Mutations in a minibinder designed against a bacterial ferredoxin

The target was a bacterial ferredoxin, an iron-sulfur protein of the kind that carries electrons. Its site combined a cysteine-containing loop, neighboring charged residues and a hydrophobic patch.

Target sequence: MSKMLMIYPNKCTGCRNCELACSFEHGGTFRPGATRVHTFTWEREGFAVPLMCQQCDDAACVNVCPTGAMHHGPAGSNLVELNPDLCIGCKLCVIACPFGSARYDSVTKSIAKCDTCAGAPQCVAMCPNAALEFVEDAEQTRSRKQVVADKFKTIFEEVN

Starting 85-residue minibinder: MKEYYREELELAKEYLRKARESKSEEERRVNFRRYLRARNLALGFWMLMKRDPDFDPEYDEELKRQIDEVKEDGKDDYPEFWRHQ

All structures and binding outcomes here were computed rather than measured.

Initially, the binder's second helix supplied nearly every contact. Its Arg34 and Arg37 formed salt bridges with target Glu43, its Asn40 met the target loop around Thr13, and its Phe45, Met47 and Leu48 covered target Leu20 and Met126. Each variant was made from, and compared with, the best binder so far, termed the parent sequence.

1. Our calculations indicated that L36Q with N40T disfavored complex formation with the target. In the second helix, Thr40 kept contact with target Cys15 and Asn17 but lost asparagine's hydrogen bonds to Thr13 and Asn129 and its packing against Pro128. Gln36 gave up only a marginal contact with target Thr13.

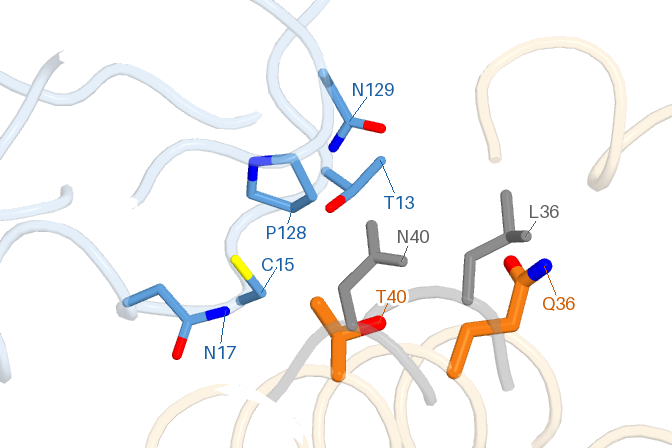
N40T and L36Q near target Thr13, Cys15 and Asn129, with old side chains gray, new ones orange and target residues blue. Each close-up shows one of several predicted models, with close polar atoms joined by dashes; only those that persist from model to model count as bonds in the text.

2. For the M1H/E26Q/R34K variant, predicted binding was weaker than that of the parent sequence. His1 still lay against target Phe24, but the salt bridges from binder Glu26 to target Arg44 and from binder Arg34 to target Glu43 disappeared. Lysine retains the positive charge but may have lacked arginine's reach.

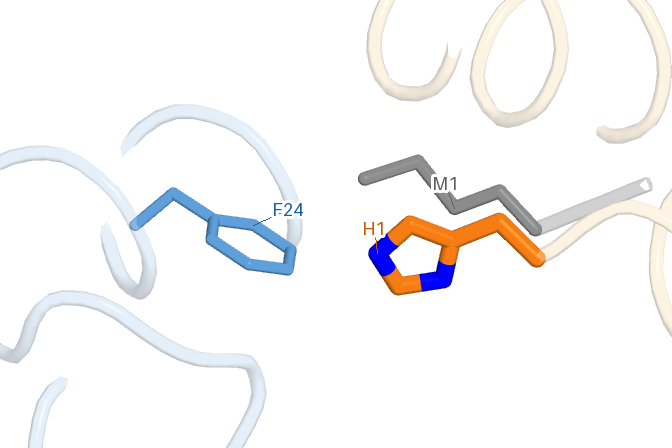
M1H beside target Phe24.

3. The R34Q/N40H/R51F variant was dropped, with far worse predicted binding. The original residues had supplied a salt bridge to target Glu43 and hydrogen bonds to target Thr13, Asn129 and Gln122. The new complex could not be modelled reliably, so its contacts were unknown.

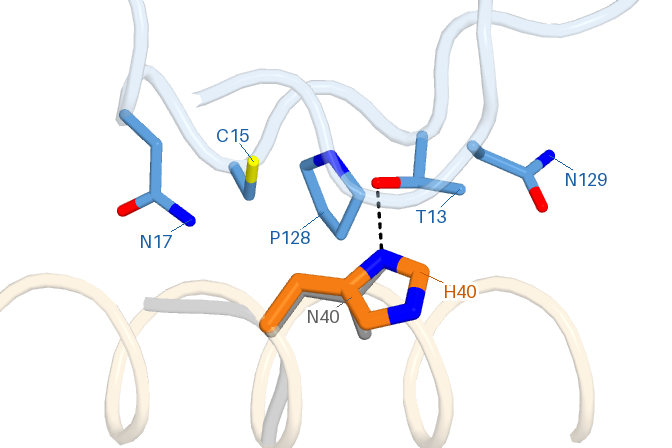
N40H near target Thr13, Asn17 and Asn129.

4. Calculations indicated that V30L with R33W favored complex formation. Trp33 preserved arginine's hydrogen bond to the target Cys12 backbone and its contact with Gly46, and added packing against Thr13 and Phe47. Leu30 only grazed the target. The broad indole ring plausibly explained the gain, although neither mutation was tested alone. Both were carried forward.

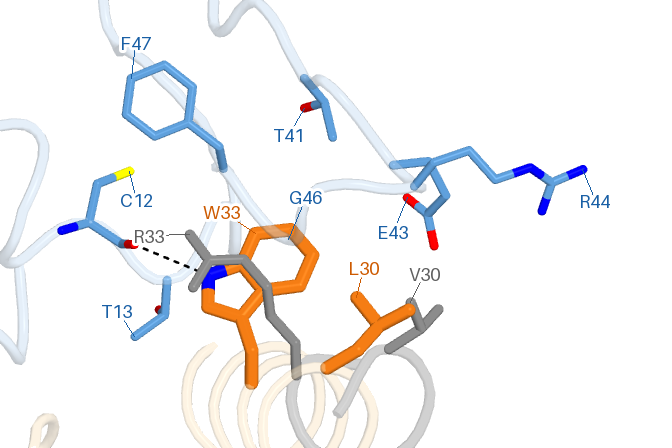
R33W and V30L near target Cys12, Thr13, Glu43, Gly46 and Phe47.

5. With R34P, modelled binding was far weaker than that of the parent sequence. The salt bridge from this position to target Glu43 vanished, as did the packing of binder Arg37 against target Thr13. Proline, which lacks a backbone amide hydrogen, may also have distorted the second helix.

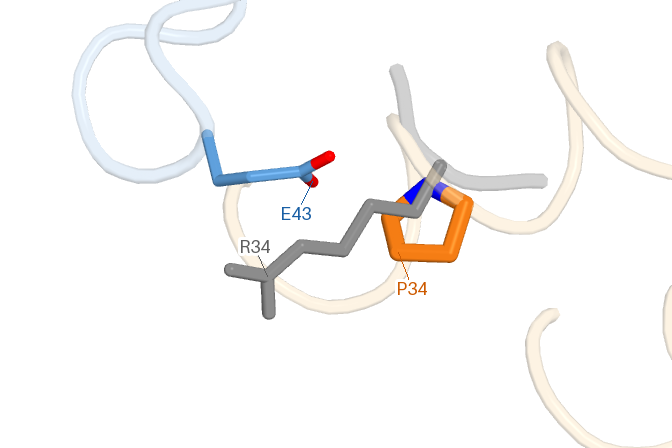
R34P beside target Glu43.

6. The N40T variant was discarded, as it was predicted to bind far worse. Asn40 had hydrogen-bonded to target Thr13 and rested against Cys15 and Pro128, whereas threonine yielded no dependable model of the complex. This mutation was therefore unfavorable even without L36Q.

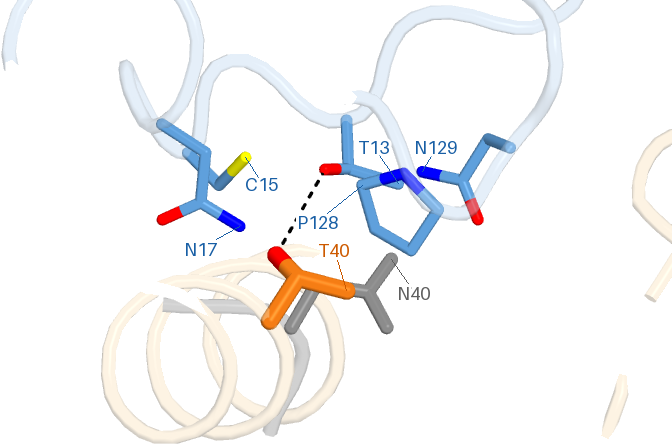
N40T near target Thr13, Cys15 and Pro128.

7. Our calculations indicated that N40L strongly disfavored complex formation. Again, the binder could not be placed with confidence. Leucine resembles asparagine in size but has no side-chain amide to offer target Thr13, suggesting that filling the space was insufficient.

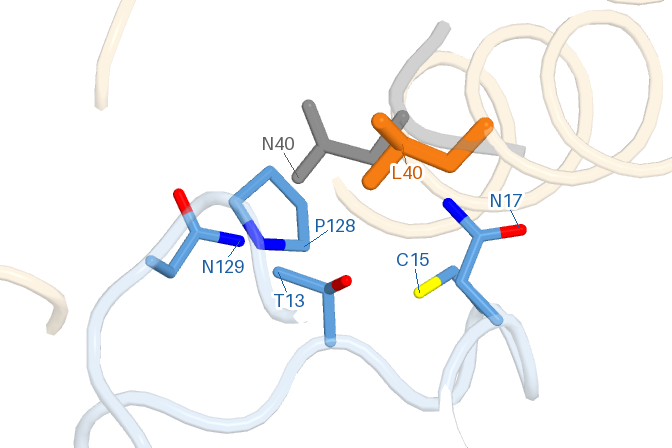
N40L near target Thr13, Cys15 and Pro128.

8. For N40M with L41I, computed binding was far weaker than that of the parent sequence. Met40 packed against target Thr13, Cys15 and Pro128 but made no hydrogen bond to Thr13. Ile41 contacted target Cys15 as leucine had, while binder Trp33 lost target Phe47. The missing amide was a likely cause, consistent with the other replacements of Asn40.

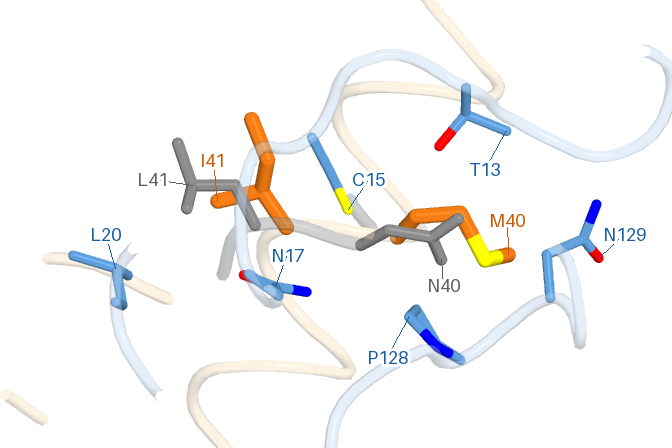
N40M and L41I near target Thr13, Cys15, Leu20 and Pro128.

9. The W33I variant was rejected, with much poorer predicted binding. Ile33 retained only target Gly46, losing Thr13, Phe47 and the hydrogen bond to the Cys12 backbone. Hydrophobicity alone apparently could not replace a long side chain bearing a hydrogen-bond donor, which both tryptophan and arginine provided.

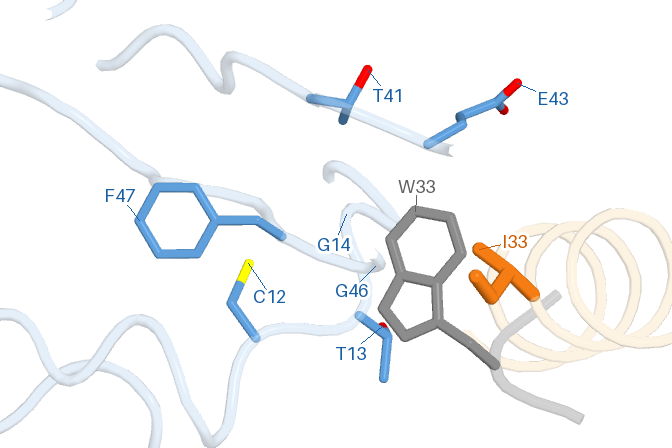
W33I near target Cys12, Thr13, Gly46 and Phe47.

10. Calculations indicated that L30T, L36F and G44A together strongly disfavored complex formation. No reliable binding geometry emerged. Binder Leu36 had rested on target Thr13, and binder Gly44 had lightly touched target Asn17 and Met126. Added bulk at either position may have crowded the interface, but the three effects could not be separated.

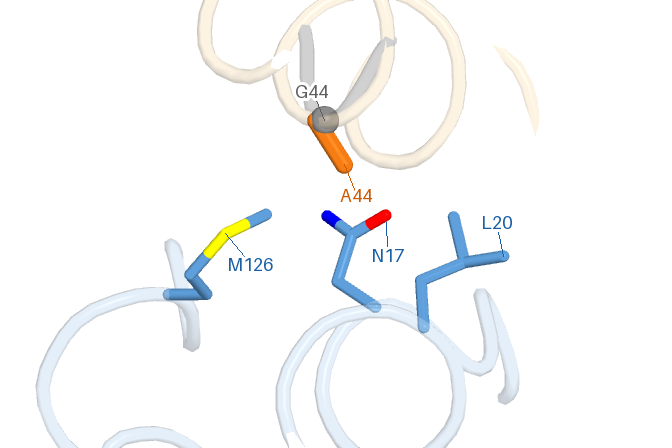
G44A laid onto the parent sequence's pose, near target Asn17, Leu20 and Met126.

11. With L41A, predicted binding was stronger than that of the parent sequence. Leu41 had packed against target Cys15, whereas Ala41 merely brushed Cys15 and Asn17. Binder Arg37 also lost its Cys15 contact, but binder Arg29 gained a hydrogen bond to the target Glu45 backbone. The smaller side chain may have let the helix settle more favorably, and it was carried forward.

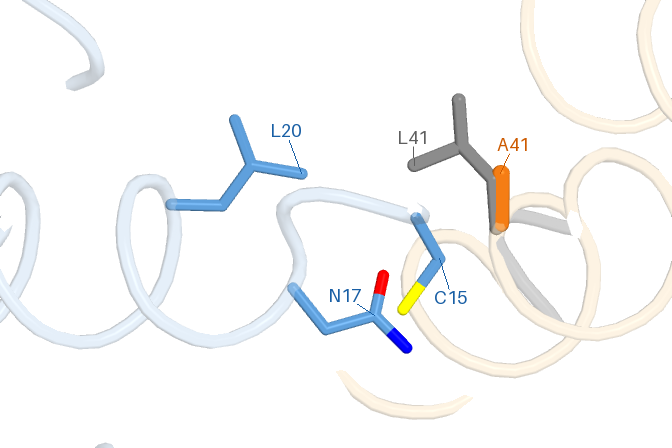
L41A near target Cys15, Asn17 and Leu20.

12. The L30E/F45M variant was dropped, being predicted to bind far worse. Glu30 still contacted target Arg44 but placed a negative charge near target Glu43, probably causing repulsion. Met45 scarcely reached target Leu20, against which phenylalanine had packed. Binder Trp33 also lost its hydrogen bond to target Cys12, and new contacts from binder Arg51 did not compensate.

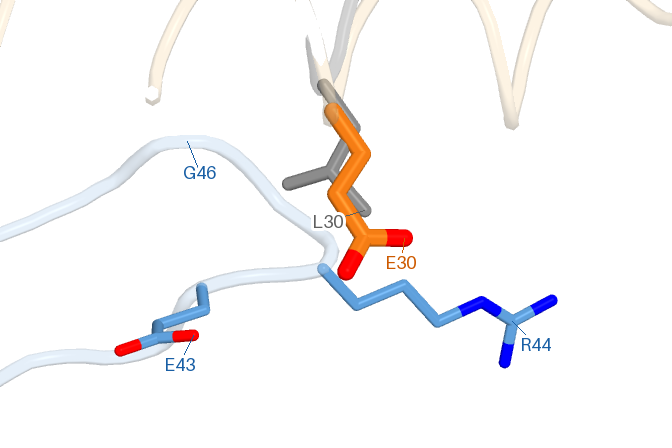
L30E near target Glu43, Arg44 and Gly46.

13. Our calculations indicated that E72G strongly disfavored complex formation. Neither residue at this third-helix position made a lasting target contact, yet binder Arg29 and Trp33 lost their hydrogen bonds to the target backbone. Glycine is a poor helix former and may have loosened the fold supporting the binding helix.

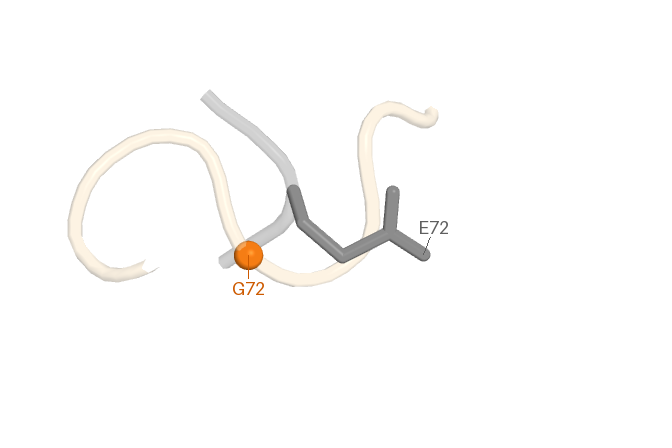
E72G, with no target residue close enough to draw.

14. For K23R with G74A, modelled binding was on par with that of the parent sequence. These positions, in a loop and the third helix respectively, had no persistent target contact before or after mutation. The parent sequence was retained.

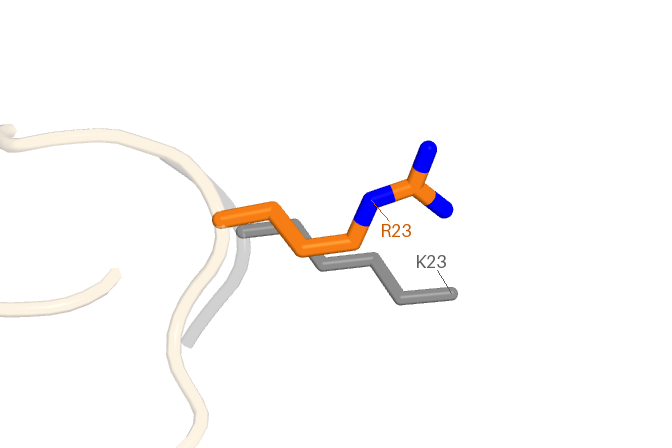
K23R, with no target residue close enough to draw.

15. The F32M variant brought no clear gain or loss in predicted binding and was not kept. Although in the second helix, neither side chain engaged the target steadily. Elsewhere, binder Leu43 gained packing against target Pro128, while binder Arg29 lost its hydrogen bond to target Glu45.

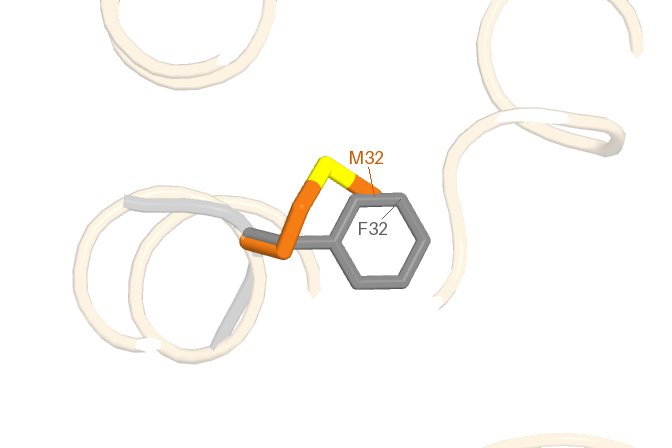
F32M, with no target residue close enough to draw.

16. Calculations indicated that W82Y was roughly neutral toward complex formation. In the binder's terminal loop, Trp82 had lain against target Lys11, Thr13 and Asn129, whereas Tyr82 hydrogen-bonded to Asn129. The polar contact may have offset the lost packing, and tryptophan was retained.

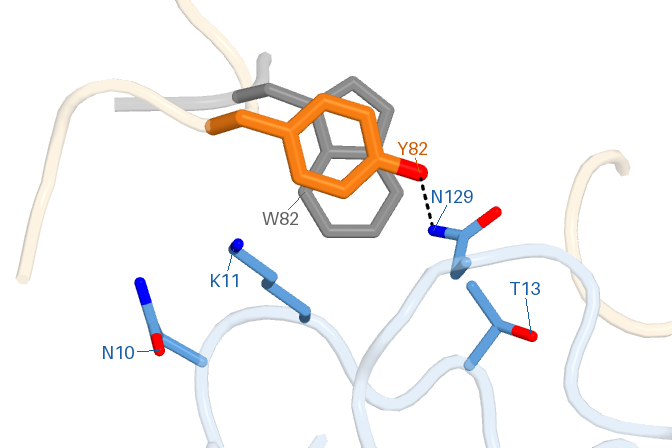
W82Y near target Asn10, Lys11, Thr13 and Asn129.

17. For K23R, Y59I and E61A together, predicted binding was stronger than that of the parent sequence. None of these loop and third-helix positions had a steady target contact in either form, although binder Arg51 gained a hydrogen bond to target Gln122. The benefit was presumably indirect and could not be assigned to one mutation. All three were carried forward.

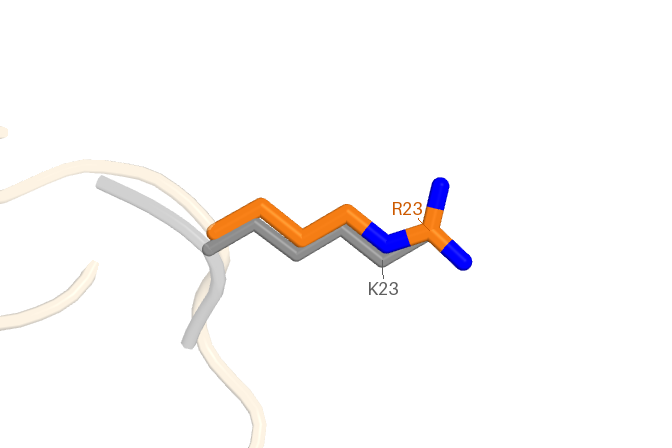
K23R, with no target residue close enough to draw.

18. The E80D variant showed neither gain nor loss in computed binding and was not adopted. This loop position stayed acidic and made no sustained target contact. Nearby, binder Trp82 added packing against target Asn10 without evident benefit.

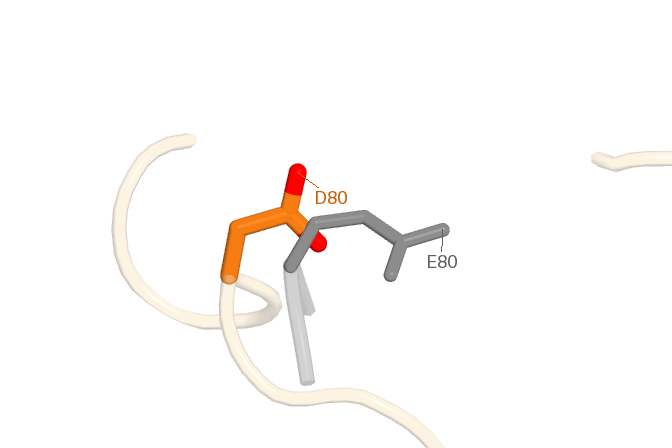
E80D, with no target residue close enough to draw.

The best design was variant 17, which carried K23R, V30L, R33W, L41A, Y59I and E61A. Its interface was modelled with confidence, and its predicted binding was far better than that of the starting design.

Final sequence: MKEYYREELELAKEYLRKARESRSEEERRLNFWRYLRARNAALGFWMLMKRDPDFDPEIDAELKRQIDEVKEDGKDDYPEFWRHQ

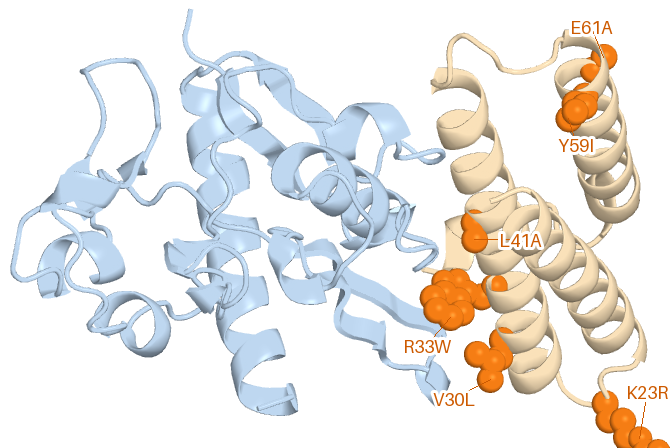
The whole final complex, with the target pale blue, the binder pale orange and side chains that differ from the start as orange spheres.

Against this target, the predictions favor an interface carried by the binder's second helix. Position 40 calls for asparagine, hydrogen-bonded to target Thr13, as every variant that replaced it fared worse. Position 33 suits tryptophan, which covered target Thr13, Gly46 and Phe47 and hydrogen-bonded to the target backbone, at Cys12 in earlier models and Gly46 in the final one. At position 41, alanine is favored over leucine.

Toward one end of the helix, the favored design pairs Arg34 and Arg37 with target Glu43, bonds Arg29 to the target backbone and rests Leu30 on target Arg44. Toward the other, hydrophobic Phe45, Met47 and Leu48 cover target Leu20 and Met126, with Arg51 reaching target Gln122, although none of these four was varied alone. Loop position 82 accepts tryptophan or tyrosine. The predictions argue against proline at 34, glycine at 72 and isoleucine at 33. Less certainly, because the evidence came from combined mutations, they also discourage an acidic residue near target Glu43, loss of the salt bridges and added bulk at binder positions 36 and 44.